# Side-chain substitutions in a minibinder against a *Bacillus swezeyi* capsid protein

The starting design is a 68-residue helical minibinder that lays its first two helices against a putative minor capsid protein from *Bacillus swezeyi*. None of these binders has been made or assayed, so all structures and binding effects are predictions.

Target sequence: MAKPIPKELLIHSISYEEFAGKDRYGDTWKAPVNIDFVRVEPIERVTRNSNGEEITSQTTVFVDAVYSSPTPNFVEKSKVTFSGRTRFINEIREQYAKVNSIHHWELMLV

Starting design: QSKREIVRSYADRFFRIAIQLPLDEQYDAYDEWDAIIAASENGEIDAAVLERKMERLLEAIRRELAAQ

In silico complex, binder last:
């Protein structure tokens, strides 16, 4: 198994609400799930929104496949709450280990 | 400075540069970090050696990033 992110570096917890599509009143989300042993970093990265426009993500969440728990199937437009601030997942980058397994996810928040 | 304080002072710096490496090289960095922590926790190295090993690890990662 690929060497995971050291657990003592995964010092944060987030609340994750999966995007559940639109209804007649707008976007909907599933009930919150707490994800433990993640790392939240204030990293500015360029990403593209659903209209193809370049925007800046100011926060990335690192989720480790071994130590972070739970690890749902992350969905774009989902809510992530950390330290009382709610942001949305604009882009999910899956970082693959050589043996075709995910090593970790990077959730680019806006 | 205690061993615990040394680890805390290096943890953020280590994560922020190690995560920039290609994934294969991240594995090596994480393995070295874990080895240093284990040696410190089981009494094999003292605080001065711990600090030196942490600095050497960060420097090795910086050299690798610069070579890319």
């Amino acid at each position: 198994m690929a060497k995971p992110i050291p657990k003592e570096l995964l010092i944060h917890s987030i609340s994750y609400e999966e995007f559940a599509g639109k209804d007649r009143y707008g976007d909907t989300w599933k009930a919150p799930v707490n994800i433990d042993f993640v790392r939240v970093e204030p990293i500015e990265r360029v990403t593209r929104n659903s209209n193809g426009e370049e925007i800046t993500s100011q926060t990335t969440v690192f989720v480790d496949a071994v130590y972070s728990s739970p690890t749902p199937n992350f969905v774009e437009k989902s809510k992530v709450t950390f330290s009382g601030r709610t942001r949305f997942i604009n882009e999910i980058r899956e970082q693959y280990a050589k043996v075709n397994s995910i090593h970790h996810w990077e959730l680019m928040l806006v | 400075q205690s061993k615990r304080e040394i680890v805390r002072s290096y943890a953020d710096r280590f994560f922020r540069i190690a995560i920039q490496l290609p994934l294969d090289e991240q594995y090596d960095a994480y393995d070295e970090w874990d080895a240093i922590i284990a040696a410190s926790e089981n009494g094999e190295i003292d605080a001065a050696v711990l600090e030196r090993k942490m600095e050497r690890l960060l420097e090795a990662i910086r050299r690798e990033l610069a070579a890319q």

On helix 1, Phe15 rests among the target's Ile5, Leu9, Arg39, Glu41 and Phe62, flanked by the binder's Phe14 and Ile19. Asp12 and Arg16 form salt bridges with target Arg39 and Glu41, respectively. On helix 2, Tyr27, Tyr30 and Trp33 cover the target's N-terminal segment, and Leu23 meets target His103. The binder's Asp24 pairs with target Lys98, and its Asp31 and Asp34 with target Lys3.

Each mutant is built from, and compared with, the best design up to that point, called the working design. All substitutions are in the binder.

## 1. Ile19→Leu/Asp24→Ser/Tyr30→Lys

Ile19→Leu/Asp24→Ser/Tyr30→Lys underperforms the starting design in silico by a wide margin. The original side chains touch target Phe62, pair with target Lys98 and cover target Lys3 through Pro6, respectively. The mutant has no reliable binding geometry. Replacing an aromatic ring with a positive charge near target Lys3 may be costly, but the three effects cannot be separated.

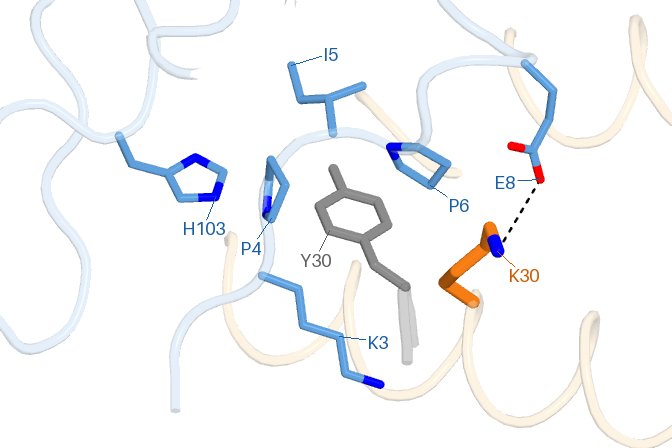
Tyr30→Lys beside target Lys3, Pro4, Ile5 and Pro6, with the old side chain in gray, the new one in orange and target residues in blue. Dashes in these pictures mark polar contacts in a single prediction; some don't hold up in repeat predictions, and the text doesn't count them.

## 2. Asp12→Ala

With Asp12→Ala alone, the binder underperforms in silico. Aspartate on helix 1 forms a salt bridge with target Arg39, whereas alanine only grazes that residue. An unfavorable approach between binder Arg16 and target Arg39 also disappears, but this apparently does not repay the loss of the charge pair.

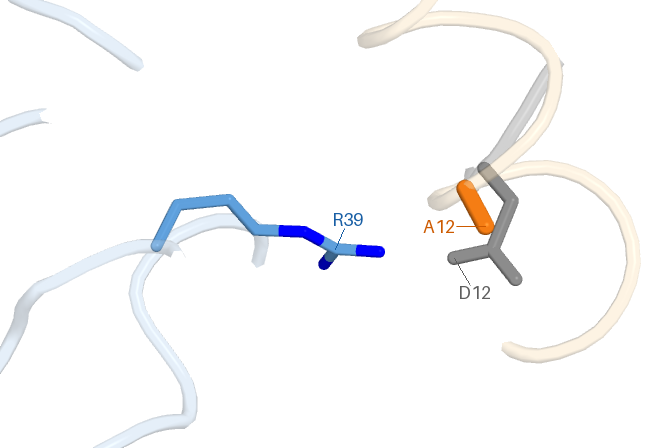
Asp12→Ala next to target Arg39.

## 3. Asp12→Glu/Arg16→Phe/Gln26→Lys

The mutant Asp12→Glu/Arg16→Phe/Gln26→Lys greatly underperforms in silico and cannot be placed on the target with confidence. It alters both residues that bridge helix 1 to target Arg39 and Glu41, lengthening one and removing the other's charge. Gln26, on helix 2, only brushes target His104, so disrupted charge pairing is a plausible, though unisolated, cause.

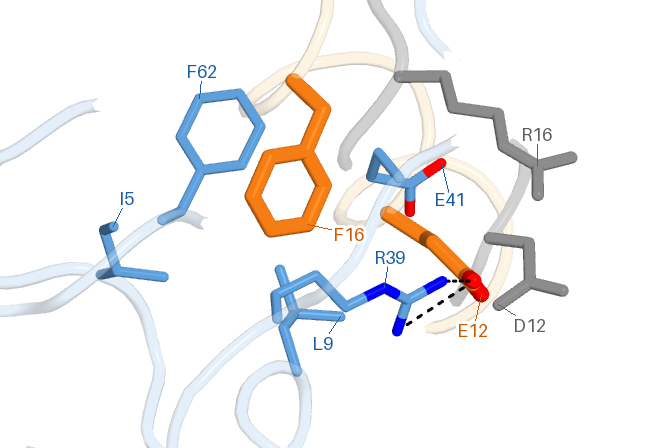
Arg16→Phe and Asp12→Glu near target Arg39, Glu41 and Phe62.

## 4. Leu23→Lys

Leu23→Lys outperforms the starting design in silico, and this mutant becomes the working design. Leucine, early in helix 2, lies against target His103. Lysine instead runs along target Gln95 and His104 and forms a salt bridge with target Glu106, its long chain offering both nonpolar surface and a charged tip.

Elsewhere, Ile19 gains contact with target Ile43, while Tyr27 meets target Ala97 and hydrogen-bonds to the backbone of target Tyr96. These gains seem to outweigh the lysine's proximity to the positive target Arg45 and several losses, including the bridge from Asp24 to target Lys98.

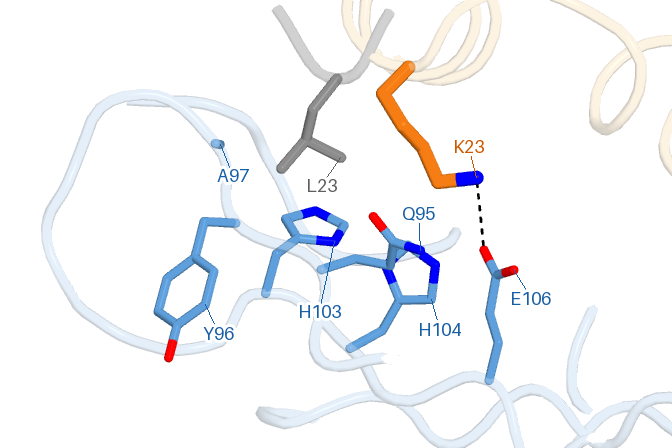
Leu23→Lys among target Gln95, His103, His104 and Glu106.

## 5. Asp12→Glu

On its own, Asp12→Glu underperforms the working design in silico. Glutamate keeps the negative charge, yet the salt bridge with target Arg39 gives way to a marginal contact. Together with the alanine mutant, this suggests that the site needs a carboxylate held at the shorter reach of aspartate.

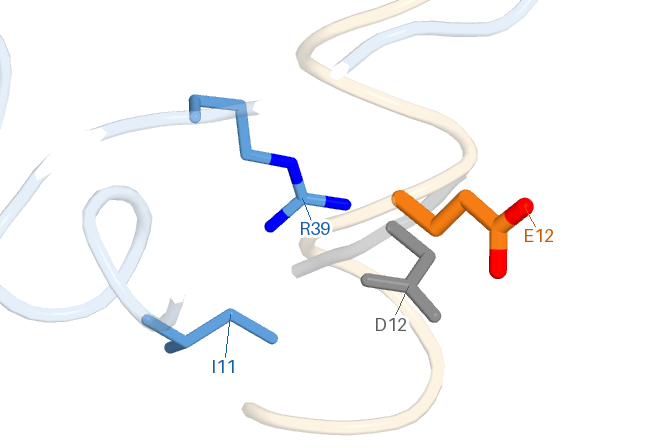
Asp12→Glu with target Ile11 and Arg39.

## 6. Phe15→Asp/Ile19→Tyr/Lys23→Met

Combining Phe15→Asp/Ile19→Tyr/Lys23→Met gives a binder that severely underperforms in silico, with no dependable model of the complex. Aspartate puts a charge where a ring lay against target Leu9 and Phe62, tyrosine adds bulk beside target Ile43, and methionine cannot pair with target Glu106. Any of these could contribute.

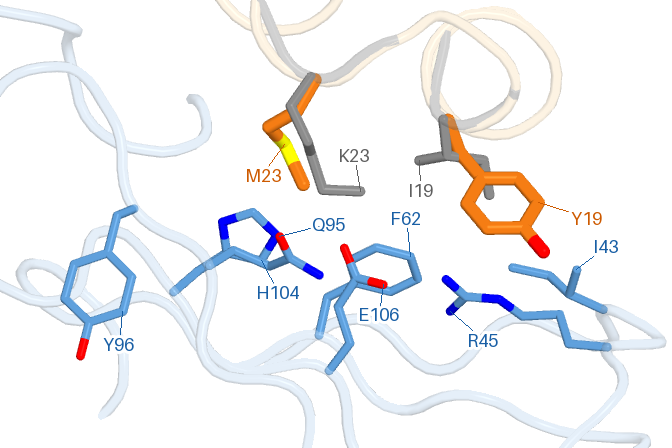
Lys23→Met and Ile19→Tyr, overlaid on the earlier design's pose, near target Ile43, Phe62, Gln95 and Glu106.

## 7. Phe14→Thr/Tyr30→Ser/Trp33→Asp

In silico, Phe14→Thr/Tyr30→Ser/Trp33→Asp underperforms heavily. The original rings together cover target Ile5, Pro6, Glu8 and Leu9, and Trp33 hydrogen-bonds to that glutamate. No convincing bound arrangement emerges for the mutant, probably because small polar side chains leave this surface uncovered and Asp33 would face a like charge.

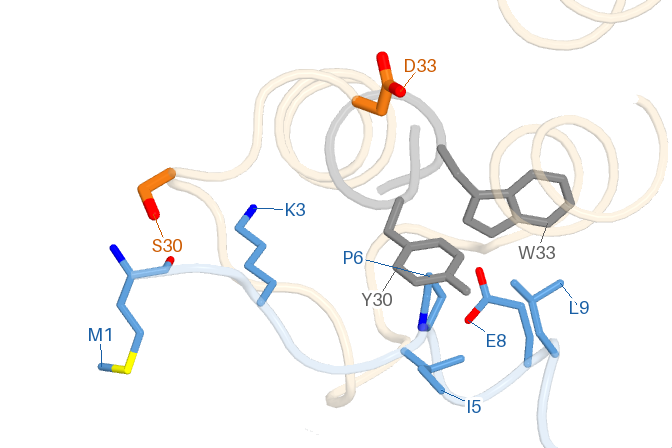
Trp33→Asp and Tyr30→Ser, superimposed on the earlier design's pose, with target Ile5, Pro6, Glu8 and Leu9.

## 8. Tyr30→Trp

The Tyr30→Trp mutant outperforms the working design in silico and replaces it. Tryptophan keeps the tyrosine's contacts with target Ile5 and Pro6 and also reaches target His103 and His104. Binder Lys23 gains a hydrogen bond to the latter histidine. The larger ring appears to help by spanning two stretches of the target that are distant in sequence but adjacent in space.

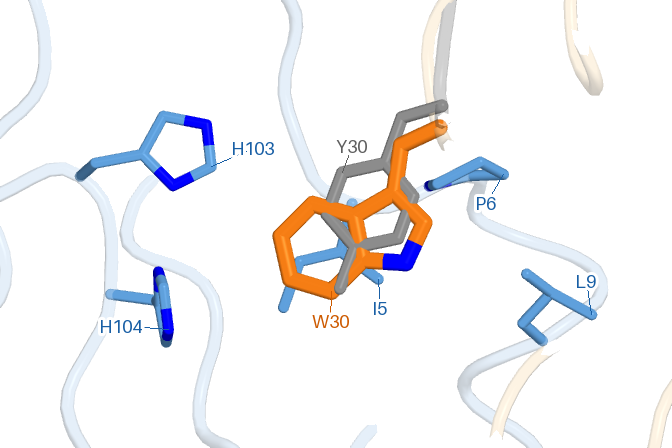
Tyr30→Trp among target Ile5, Pro6, His103 and His104.

## 9. Lys23→Leu/Trp30→Leu/Asp34→Val

Lys23→Leu/Trp30→Leu/Asp34→Val, all on helix 2, underperforms in silico by a large margin. Leu23 still touches target Gln95 but loses the polar links to target His104 and Glu106. Leu30 only skims target Pro6 and Leu9. Val34 removes a negative charge near target Glu8 but retains little contact with target Pro6. Hydrophobic character alone seems a poor substitute for reach and charge pairing.

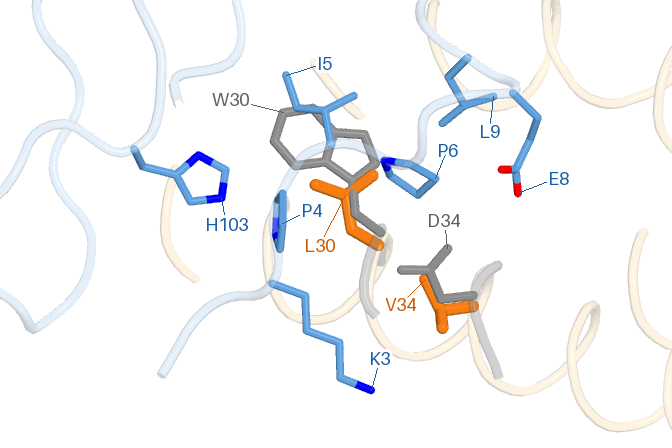
Trp30→Leu and Asp34→Val near target Ile5, Pro6, Glu8 and His103.

## 10. Ala11→Gly/Asp34→Ser/Ile37→Val

With Ala11→Gly/Asp34→Ser/Ile37→Val, the binder outperforms the working design in silico, and all three substitutions are kept. Gly11, like alanine, hardly engages target Leu9 and Arg39. Ser34 loosens the contact with target Pro6 but removes the like charge beside target Glu8, against which Val37 now settles. Binder Arg8 also gains contact with target Ile11. Relief of repulsion is a reasonable explanation, although this mutant does not isolate it.

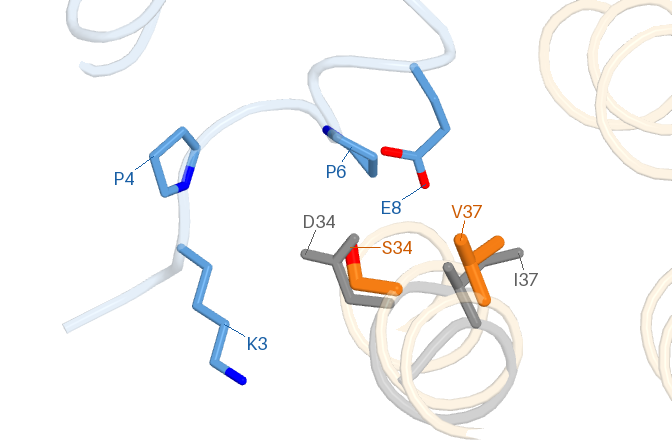
Asp34→Ser and Ile37→Val beside target Pro6 and Glu8.

## 11. Arg8→Ile

The single substitution Arg8→Ile underperforms sharply in silico. Arginine on helix 1 lies against target Ile11, and with isoleucine the binder has no trustworthy placement. A short, branched side chain may lack the necessary reach or charge, but the original contact does not by itself explain so large an effect.

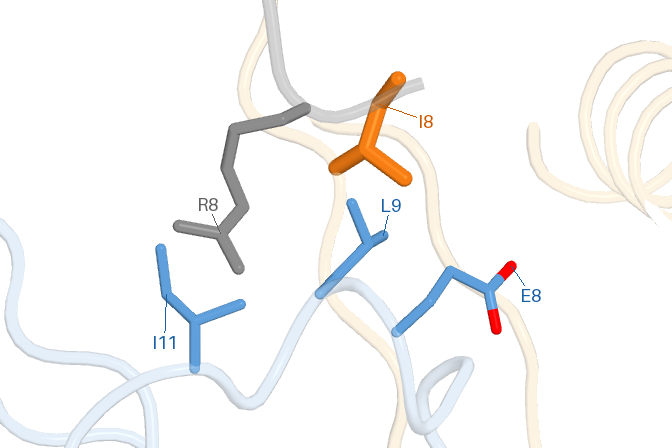
Arg8→Ile, laid over the earlier design's pose, near target Glu8, Leu9 and Ile11.

## 12. Ala35→Asp/Glu51→Arg/Ala60→Lys

Ala35→Asp/Glu51→Arg/Ala60→Lys outperforms in silico and is carried forward. Ala35 on helix 2 has no persistent partner, whereas aspartate forms a salt bridge with target Lys3. Binder Asp31 gains a hydrogen bond to that lysine's backbone, although those from Lys23 to target His104 and from Tyr27 to target Tyr96 are lost. The new links to Lys3 may account for the gain. Positions 51 and 60 on helix 3 make no lasting target contact before or after, but could contribute indirectly.

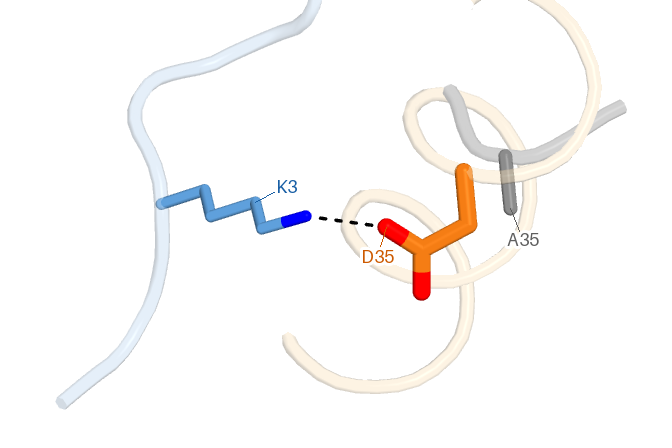
Ala35→Asp next to target Lys3.

## 13. Tyr27→Thr

The binder carrying Tyr27→Thr underperforms in silico. Tyrosine on helix 2 reaches target Ala2, Ala97, His103 and His104, of which threonine retains only Ala2. Binder Trp33 also loses its packing against target Glu8. The smaller side chain seems unable to span the neighboring parts of the target.

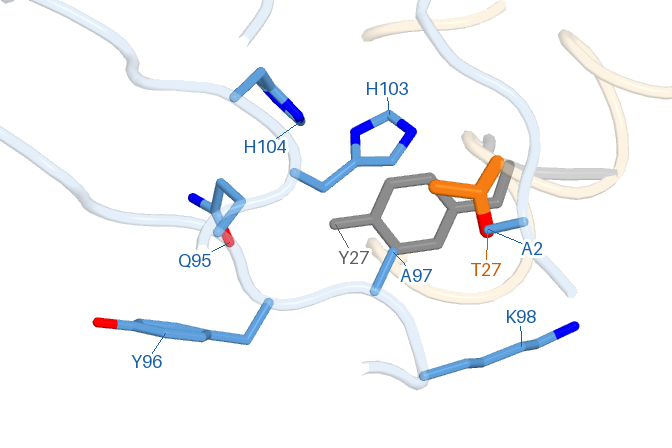
Tyr27→Thr among target Ala2, Ala97, His103 and His104.

## 14. Val37→Ile

Val37→Ile roughly matches the working design in silico, so valine stays. Both side chains rest against target Glu8, and the extra carbon makes little difference. Because this reverses one substitution of mutant 10, it suggests that the gain there owes more to Gly11, Ser34 or both.

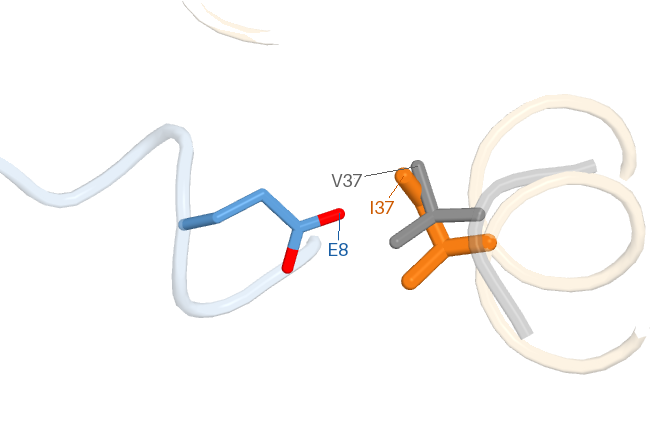
Val37→Ile beside target Glu8.

## 15. Phe15→Val

In silico, the Phe15→Val mutant underperforms the working design. Valine preserves the contacts with target Leu9, Arg39 and Glu41 but falls short of target Phe62, and binder Trp33 no longer packs against target Glu8. The meeting of the two phenylalanines is probably part of what makes this helix 1 position valuable.

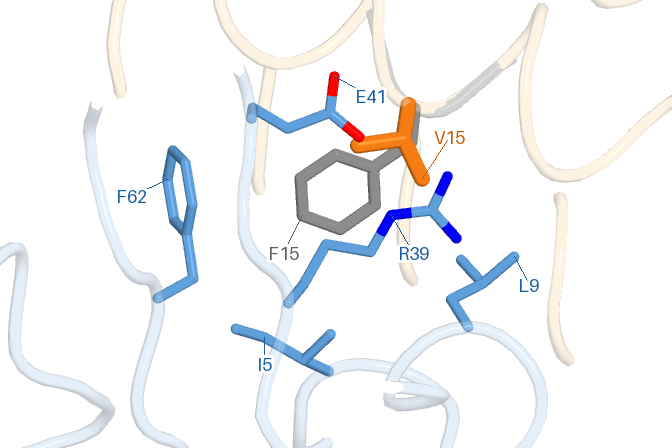
Phe15→Val among target Leu9, Arg39, Glu41 and Phe62.

## 16. Val7→Ile/Phe14→Leu/Val37→Asp

Together, Val7→Ile/Phe14→Leu/Val37→Asp underperform in silico and are not retained. Position 7 remains at the fringe of target Glu8, while Leu14 largely gives up the contact with target Leu9. Asp37 sets a negative charge beside target Glu8, which loses its hydrogen bond from binder Trp33. Poorer packing and repulsion may both matter, and renewed contact between Tyr27 and target Tyr96 does not compensate.

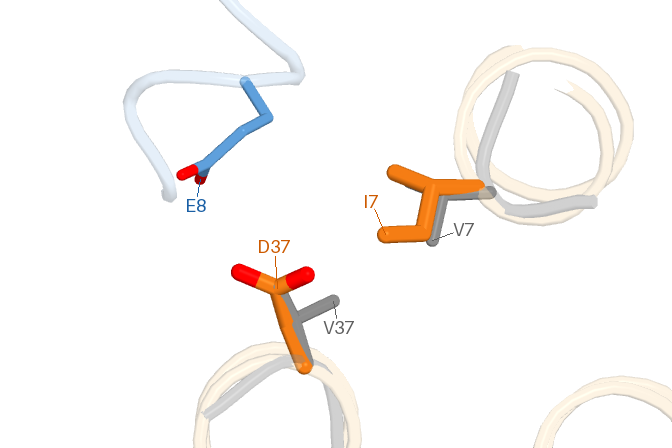
Val37→Asp and Val7→Ile near target Glu8.

## The final design and what the target favors

The best design overall is mutant 12, which far outperforms the starting design in silico and has a confidently predicted interface. It carries Ala11→Gly/Leu23→Lys/Tyr30→Trp/Asp34→Ser/Ala35→Asp/Ile37→Val/Glu51→Arg/Ala60→Lys.

Final design: QSKREIVRSYGDRFFRIAIQLPKDEQYDAWDEWSDIVAASENGEIDAAVLRRKMERLLEKIRRELAAQ

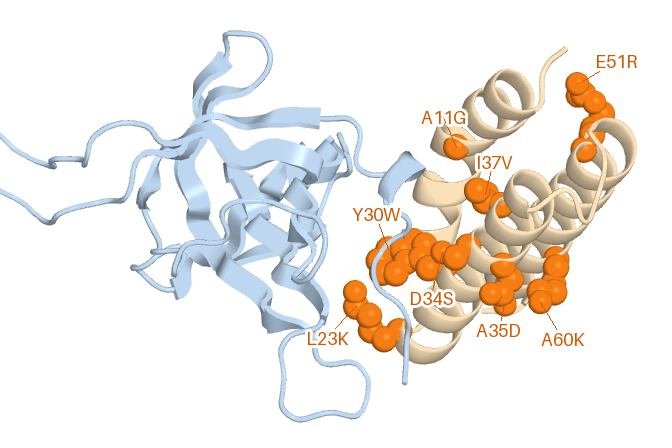
The final complex, with the target in pale blue, the binder in pale orange and side chains that differ from the start as orange spheres.

The predictions favor an interface built on large aromatic side chains. Phe15 reaches target Phe62, while Tyr27 and Trp30 link the target's N-terminal segment to its His103 and His104. Single substitutions support each of these choices. The binder's Phe14, Ile19 and Trp33 complete the packing, though their importance is inferred only from combined substitutions.

Around this core, the predictions favor well-placed complementary charges: aspartate at position 12 for target Arg39, lysine at 23 for target Glu106 and, less certainly, aspartate at 35 for target Lys3. Arginine is strongly preferred to isoleucine at binder position 8, whereas position 37 accepts valine or isoleucine. The predictions argue against shrinking the aromatic residues, lengthening or neutralizing Asp12 and, more tentatively, placing acidic side chains at 34 or 37 beside target Glu8.